Interviewer: The target is the HicB-like antitoxin of toxin-antitoxin system domain-containing protein from Candidatus Curtissbacteria, possibly just one domain of it.

Target sequence: MKFVSDQYTFRVIFESDEGGYHAYVPVLVGCHTWGKTLEEVRENIREAIKSHVGSLIKDGQKVPAEIGFEGLEIFSANELQSPRA

Starting nanobody, numbered sequentially along the chain: EVQLVESGGGLVQAGGSLRLSCAASGSISGVFVTGWYRQAPGKQRVVVASIFSTGEADYSNSVKGRFTISRDNAKNTVYLQMNSLKPEDTAVYYCWLEKRSGEKYWGQGTQVTVSS

Predicted complex (target, then binder):
Amino acid sequence: MKFVSDQYTFRVIFESDEGGYHAYVPVLVGCHTWGKTLEEVRENIREAIKSHVGSLIKDGQKVPAEIGFEGLEIFSANELQSPRA
Amino acid sequence: EVQLVESGGGLVQAGGSLRLSCAASGSISGVFVTGWYRQAPGKQRVVVASIFSTGEADYSNSVKGRFTISRDNAKNTVYLQMNSLKPEDTAVYYCWLEKRSGEKYWGQGTQVTVSS
């Protein structure tokens, strides 16, 4: 199986967990890790992604691609007051 | 040193439901994720669903909307409610968990057979 792009992007969710963090990759179900620091978990999830994708390729499976993206929208409390309109 | 015992498998007609249970015992402290994998004949073991210690659940696309993973911390048991079953769901279902240390444990598997 060959890649269909020069780049692949994967969303990673990081959450606090028992004095550290766990991370998982929504489009790569089963791709997850835990780490004591954010730096450690970022390194661990990159390795987990490589391993997961490598297994998909070995098995002749498609590598999932993100179709869209996420953003964060930041509002002040003042902006969330009842607008005149 | 962790033992996982699955139960609830069996034969069911398409469209039916089953509930799998997985009881964990032994040195179970430090678990951050648990879930279910399945292996169909001649295929590799693939993920079905996972649930994290923080409560988030994740599902493969093939089971979203039909399967629900849940857990009962008091009983150290994880469940997989399987609804709207299809012949393609036929497999051995394995309970699995991972500790924050990276240690991974598997159950013995329970057969689920969905007849058309």

Designer: All structures and binding effects here are computed rather than measured, so they may be mistaken.

Interviewer: What happens with the nanobody mutations Ser53Gly/Arg100Gly? Ser53 in CDR2 hydrogen-bonds to the target's Asp17. Arg100 in CDR3 forms a salt bridge with that aspartate and rests against the target's Glu18 and Trp34.

Designer: Computed binding goes down sharply, and the mutant has no reliable placement. Glycine has no side chain, so both links to Asp17 are probably lost, and the loops may become floppier.

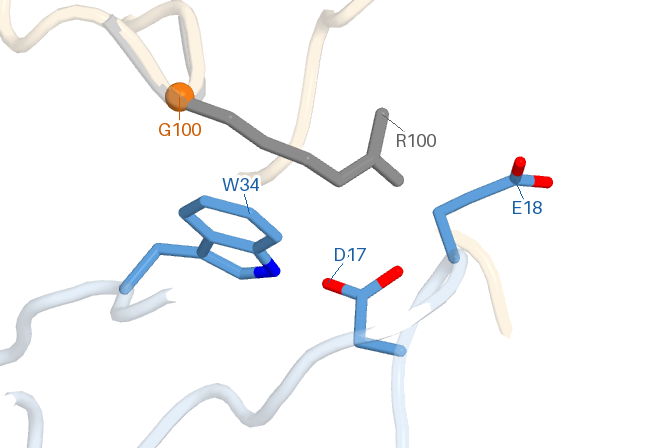
Arg100Gly is overlaid on the earlier design's pose near Asp17, Glu18 and Trp34, with the old side chain gray, the new residue orange and the target blue. Only one of the repeated predictions is pictured each time, with dashes for its possible hydrogen bonds; the text goes by what most predictions agree on, which may be fewer bonds.

Interviewer: And Glu98Asp/Arg100Met? Glu98, also in CDR3, hydrogen-bonds to the target's His32, while Arg100 pairs with Asp17.

Designer: That is a large predicted loss, again without a trustworthy pose. Methionine is long but cannot form a salt bridge, and the shorter aspartate may struggle to reach His32. Either could be responsible.

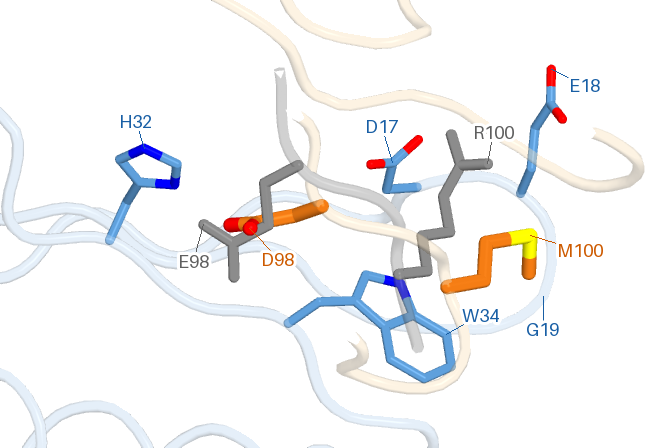
Arg100Met and Glu98Asp are shown with the target's Asp17, Glu18, His32 and Trp34.

Interviewer: Phe52Trp/Asp58Thr changes CDR2. Phe52 sits against the target's His22, Tyr24 and His32, whereas Asp58 only grazes its Tyr24, Pro26 and Val29.

Designer: The pair is expected to hurt, and its position on the target is uncertain. Tryptophan may be too bulky among those rings, though the threonine could contribute too.

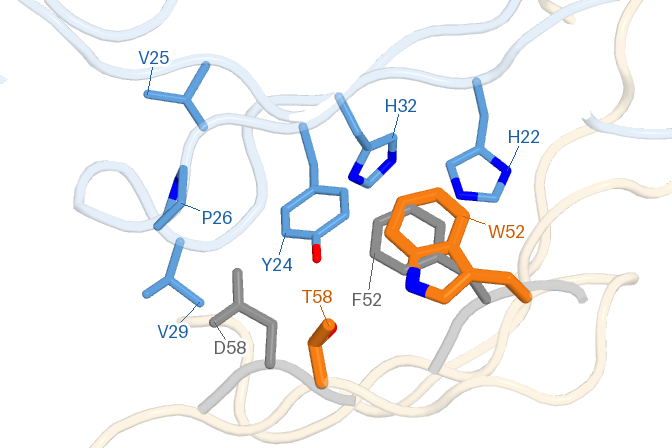
Phe52Trp and Asp58Thr appear beside the target's His22, Tyr24, Val29 and His32.

Interviewer: How about Phe32Ile/Tyr59Val? The nanobody's Phe32, in CDR1, lies across the target's His22, His32, Thr33 and Trp34. Its Tyr59, in CDR2, just brushes the target's Val29.

Designer: The predicted effect is strongly negative, with no dependable binding arrangement. Branched isoleucine may fit that surface less well than a flat ring, and losing Tyr59 could disturb the nanobody's own packing.

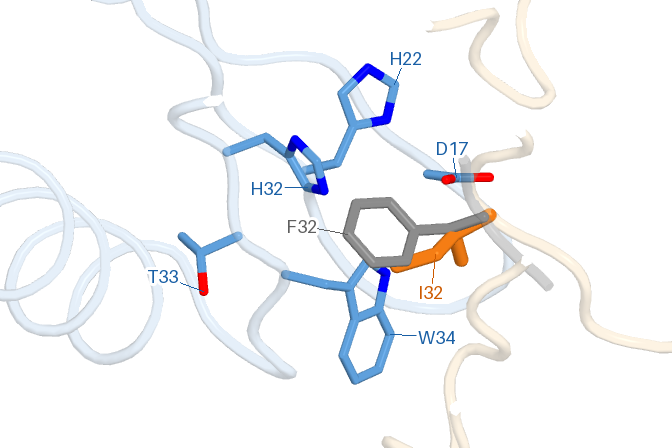
Phe32Ile is drawn with the target's His22, His32, Thr33 and Trp34.

Interviewer: Take Val33Ile/Glu56Arg. Val33 in CDR1 touches the target's His32, and Glu56 in CDR2 lies against the target's Glu15, which carries the same charge.

Designer: This is computed to be favorable, and the mutant becomes the current lead. Ile33 keeps the His32 contact, while Arg56 packs against the target's Tyr24 and hydrogen-bonds to it. Relief of charge repulsion is a plausible reason, although isoleucine's extra carbon may also matter.

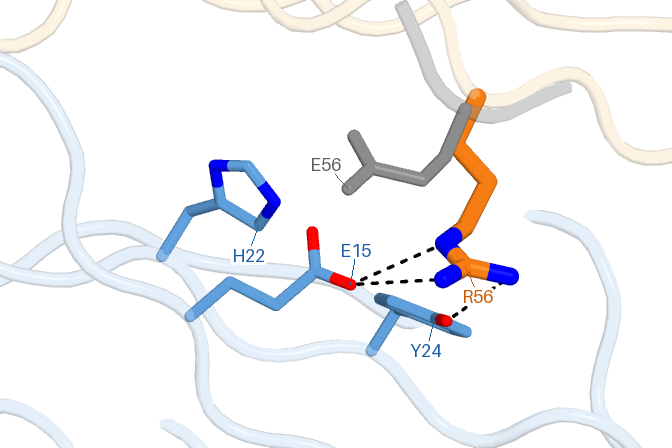
Glu56Arg is shown near the target's Glu15, His22 and Tyr24.

Interviewer: On that background, what does Phe32Leu/Ala57Thr do? Phe32 still spans the target's His22, His32, Thr33 and Trp34, and Ala57 in CDR2 makes no lasting contact.

Designer: Computed binding goes down. Leu32 retains only His22 and Trp34, Thr57 stays off the target, and the framework's Val47 loses touch with the target's Gly30. Reduced packing might contribute, but so might an indirect effect of threonine on CDR2.

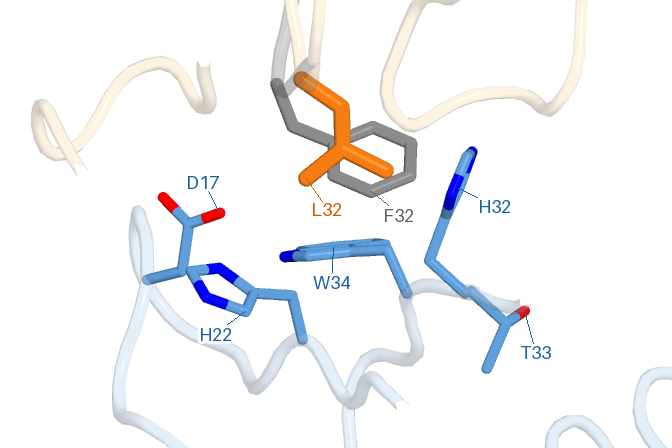
Phe32Leu appears with the target's His22, His32, Thr33 and Trp34.

Interviewer: Phe32Tyr/Arg56His alters that same ring, along with the arginine bonded to the target's Tyr24. How does it fare?

Designer: It gives a predicted gain and takes over as the current lead. Tyr32 covers the target's His22, Thr33 and Trp34, though no longer its His32. His56 preserves both the packing and the hydrogen bond with Tyr24. With no new partners, the contacts don't explain the improvement.

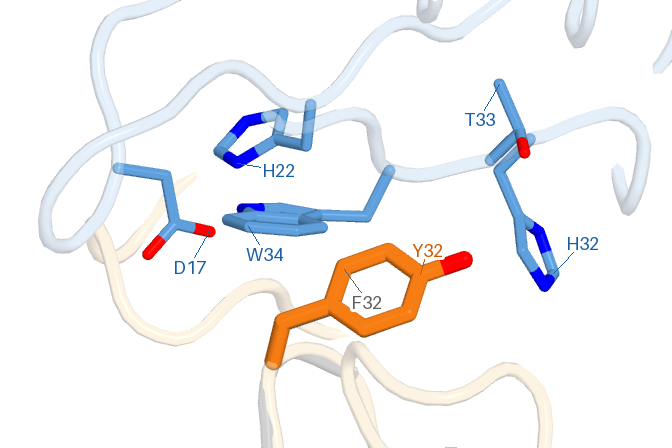
Phe32Tyr is pictured beside the target's His22, His32, Thr33 and Trp34.

Interviewer: What about His56Arg/Asp58Leu? His56 is bonded to the target's Tyr24, and Asp58 makes only glancing contact with that tyrosine and Val29.

Designer: The predicted effect is positive, so the current lead now carries Tyr32, Ile33, Arg56 and Leu58. Arg56 keeps its hold on Tyr24 and adds a salt bridge to the target's Glu15, while Leu58 packs against Tyr24. Elsewhere, the nanobody's Thr54 gains contact with Asp17, and Arg100 switches its salt bridge from Asp17 to Glu18. Charge pairing and nonpolar packing probably suit this patch, but their shares can't be separated.

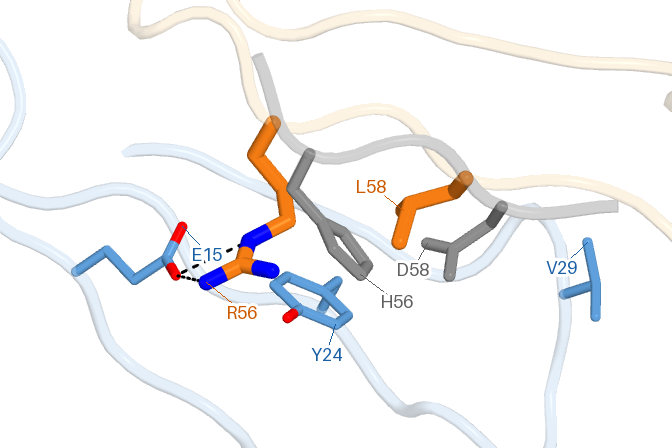
His56Arg and Asp58Leu are shown with the target's Glu15, Tyr24 and Val29.

Interviewer: Consider Phe52Asn/Thr54Asp in CDR2. Phe52 nestles among the target's His22, Tyr24 and His32, and Thr54 touches its Asp17 and His22.

Designer: That is computed to be highly unfavorable, and no convincing complex emerges. Asparagine gives up the aromatic surface, while aspartate would put a negative charge beside Asp17. Both are likely liabilities.

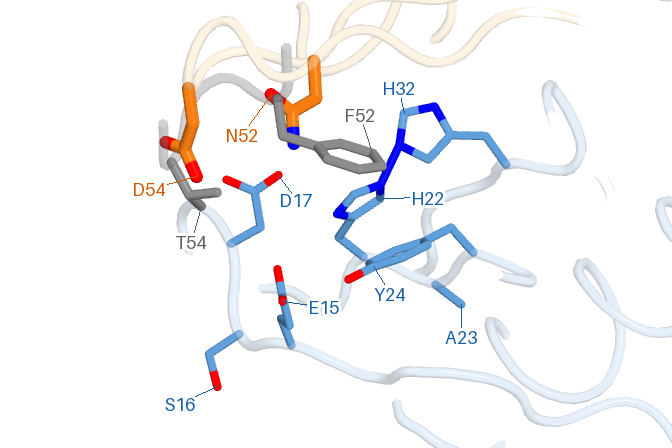
Phe52Asn and Thr54Asp are drawn with the target's Glu15, Asp17, His22, Tyr24 and His32.

Interviewer: And Ile33Glu/Phe52Tyr? Both original side chains touch the target's His32, with Phe52 also meeting His22 and Tyr24.

Designer: Computed binding falls steeply, and the pose is unresolved. Glutamate may bury a charge where a nonpolar group sat, and tyrosine's hydroxyl may find no room or partner.

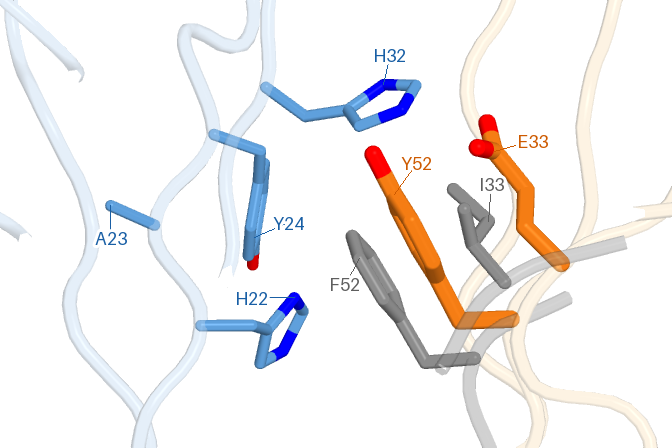
Ile33Glu and Phe52Tyr appear near the target's His22, Tyr24 and His32.

Interviewer: What comes of Tyr32Leu/Arg100Lys? Tyr32 lies on the target's His22, Thr33 and Trp34. Arg100 touches Glu18 and Trp34, forming a salt bridge with the glutamate.

Designer: Predicted binding is about the same, so the current lead stays. Leu32 touches only Trp34. Lys100 also packs there, forms a salt bridge with Asp17 and hydrogen-bonds to Glu18's backbone. The nanobody's Gln44 and Ser53 lose their hydrogen bonds to the target's Asp59 and Asp17, respectively. Keeping a positive charge may be what lets lysine stand in for arginine.

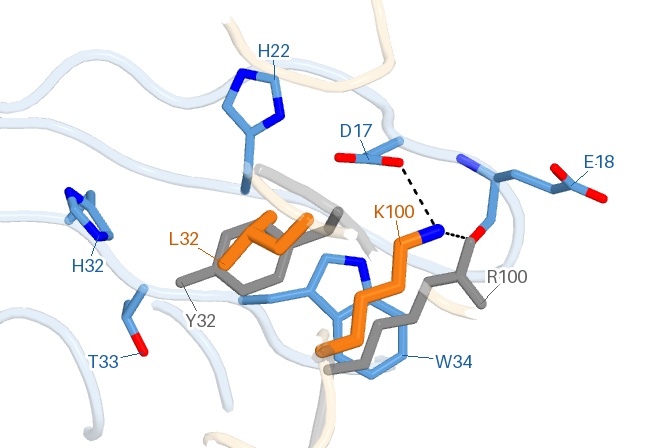
Tyr32Leu and Arg100Lys are shown with the target's Asp17, Glu18, His22, Thr33 and Trp34.

Interviewer: Tyr32Leu/Lys99Arg replaces the same tyrosine, plus a CDR3 lysine that has no stable contact with the target. What is the result?

Designer: The predicted effect is neutral, and neither mutation is kept. Leu32 touches the target's His22 and Trp34, and Arg99 remains unengaged. Arg100 trades Glu18 for Asp17 as its salt-bridge partner, while Ser53 loses its bond to Asp17. Leucine seems tolerable in this background, so the earlier loss with Phe32Leu/Ala57Thr can't simply be blamed on it.

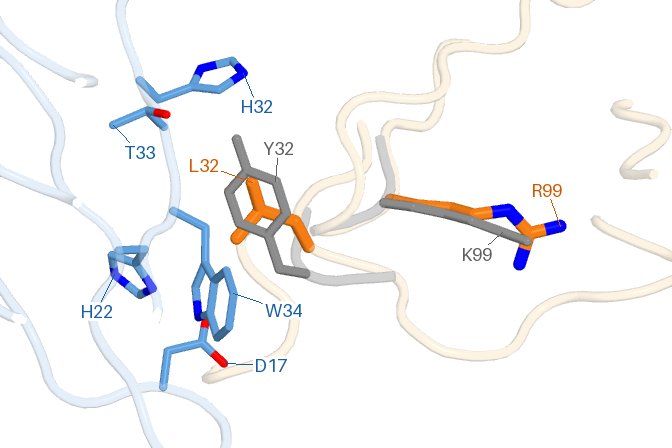
Tyr32Leu and Lys99Arg are pictured with the target's His22, His32, Thr33 and Trp34.

Interviewer: How does Tyr32Asn/Ile33Tyr compare? These CDR1 neighbors cover the target's His22, Thr33 and Trp34, and its His32, respectively.

Designer: It is expected to hurt badly, and the nanobody finds no well-defined position. Asparagine probably offers Trp34 too little nonpolar surface, and tyrosine may crowd His32.

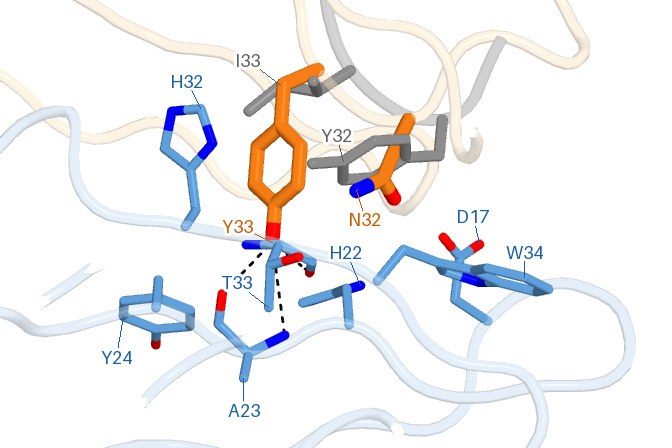
Tyr32Asn and Ile33Tyr appear beside the target's His22, His32, Thr33 and Trp34.

Interviewer: Take Ile33Val/Leu58Gly, where Ile33 leans on the target's His32 and Leu58 on its Tyr24.

Designer: There is a large predicted loss. Val33 still reaches His32, but Gly58 leaves Tyr24 and only skims Val29. The nanobody's Tyr32 gains contact with the target's His32, Thr54 exchanges Asp17 packing for a hydrogen bond to Glu15, and Arg100 shifts its salt bridge to Asp17. Since the starting design accommodates valine, I suspect glycine's lost packing and added flexibility, though neither mutation is isolated.

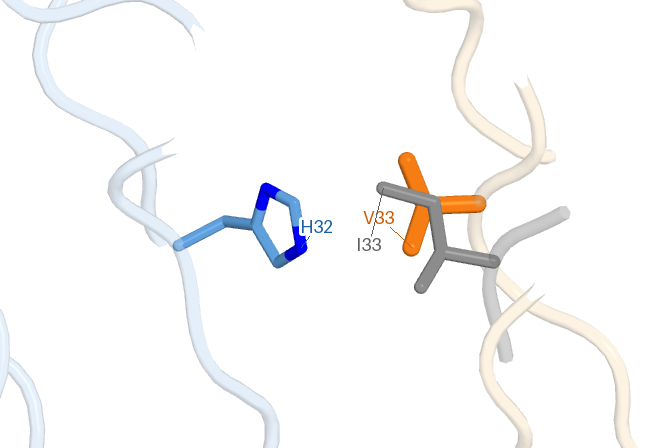
Ile33Val is drawn next to the target's His32.

Interviewer: What about Phe52Trp/Leu58Ile? Both existing residues contact the target's Tyr24, and Phe52 also touches His22 and His32.

Designer: The combination is computed to be very unfavorable. Yet both replacements keep the same partners, and Arg100 even adds a salt bridge to Asp17, so the contacts don't account for it. Both mutants containing Trp52 show predicted losses, which suggests a poor fit, although isoleucine's different branching could matter too.

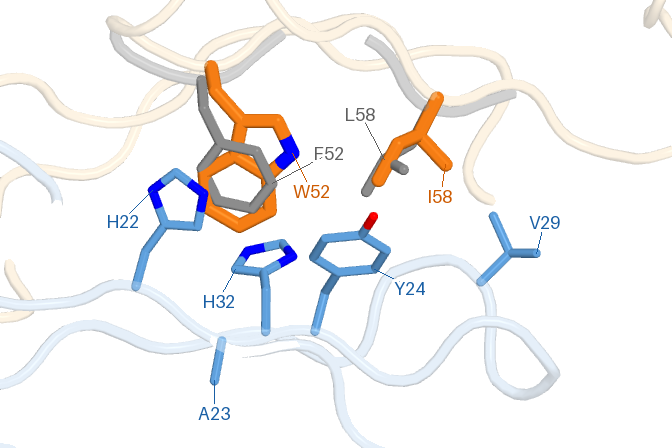
Phe52Trp and Leu58Ile are shown with the target's His22, Tyr24, Val29 and His32.

Interviewer: And Glu98Asn/Arg100Val? Glu98 hydrogen-bonds to the target's His32, and Arg100 lies against Trp34 and Glu18, pairing with the latter's charge.

Designer: Computed binding goes down. Asn98 keeps the hydrogen bond, Val100 still touches Glu18 and Trp34, and the nanobody's Tyr32 picks up the target's His32. The salt bridge is gone, however, a likely cause given the predicted losses in every mutant with an uncharged residue at 100. Removing Glu98's charge may contribute as well.

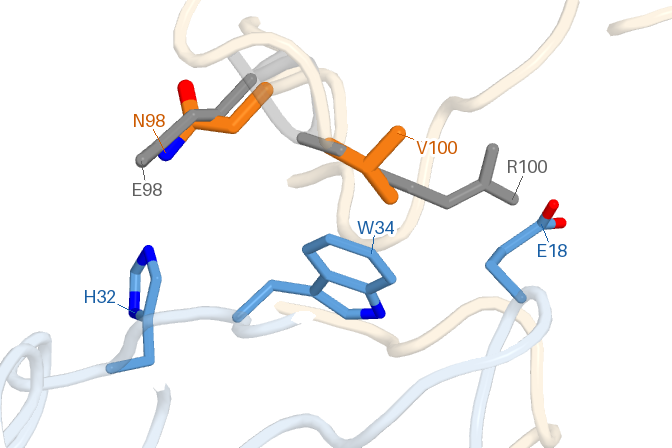
Glu98Asn and Arg100Val appear with the target's Glu18, His32 and Trp34.

Interviewer: Which design comes out best overall?

Designer: The one carrying Phe32Tyr/Val33Ile/Glu56Arg/Asp58Leu. It shows a large predicted gain over the start, with moderate confidence in the modelled interface.

Its sequence is: EVQLVESGGGLVQAGGSLRLSCAASGSISGVYITGWYRQAPGKQRVVVASIFSTGRALYSNSVKGRFTISRDNAKNTVYLQMNSLKPEDTAVYYCWLEKRSGEKYWGQGTQVTVSS

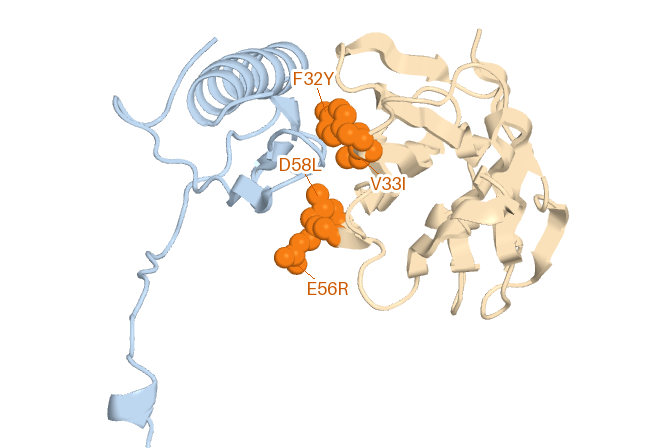
The whole final complex shows the target in pale blue and the nanobody in pale orange, with side chains that differ from the start as orange spheres.

Interviewer: So what does this target want from a binder?

Designer: The predictions favor nonpolar packing over the target's His22, Tyr24, His32 and Trp34, with positive charges facing its Glu15, Asp17 and Glu18. These preferences are inferred, because the mutations all come in pairs.

On the nanobody, they favor phenylalanine at 52, a compact hydrophobic residue such as isoleucine at 33, and leucine at 58 against Tyr24. Tyrosine suits position 32, where leucine can be tolerated. Position 56 needs to engage Tyr24, as histidine and arginine both do, and arginine can also pair with Glu15. Position 100 calls for arginine or lysine.

Around these, the modelled interface retains Ser53 and Thr54 at the target's Asp17, Trp96 and Glu98 at its His32, and the framework's Gln44 at its Asp59 and Val47 at its Val29 and Gly30. The predictions argue against acidic residues at 54 or 56, an uncharged residue at 100, charge or a large ring at 33, asparagine or isoleucine at 32, glycine at 58, and replacing Phe52, even with another aromatic residue.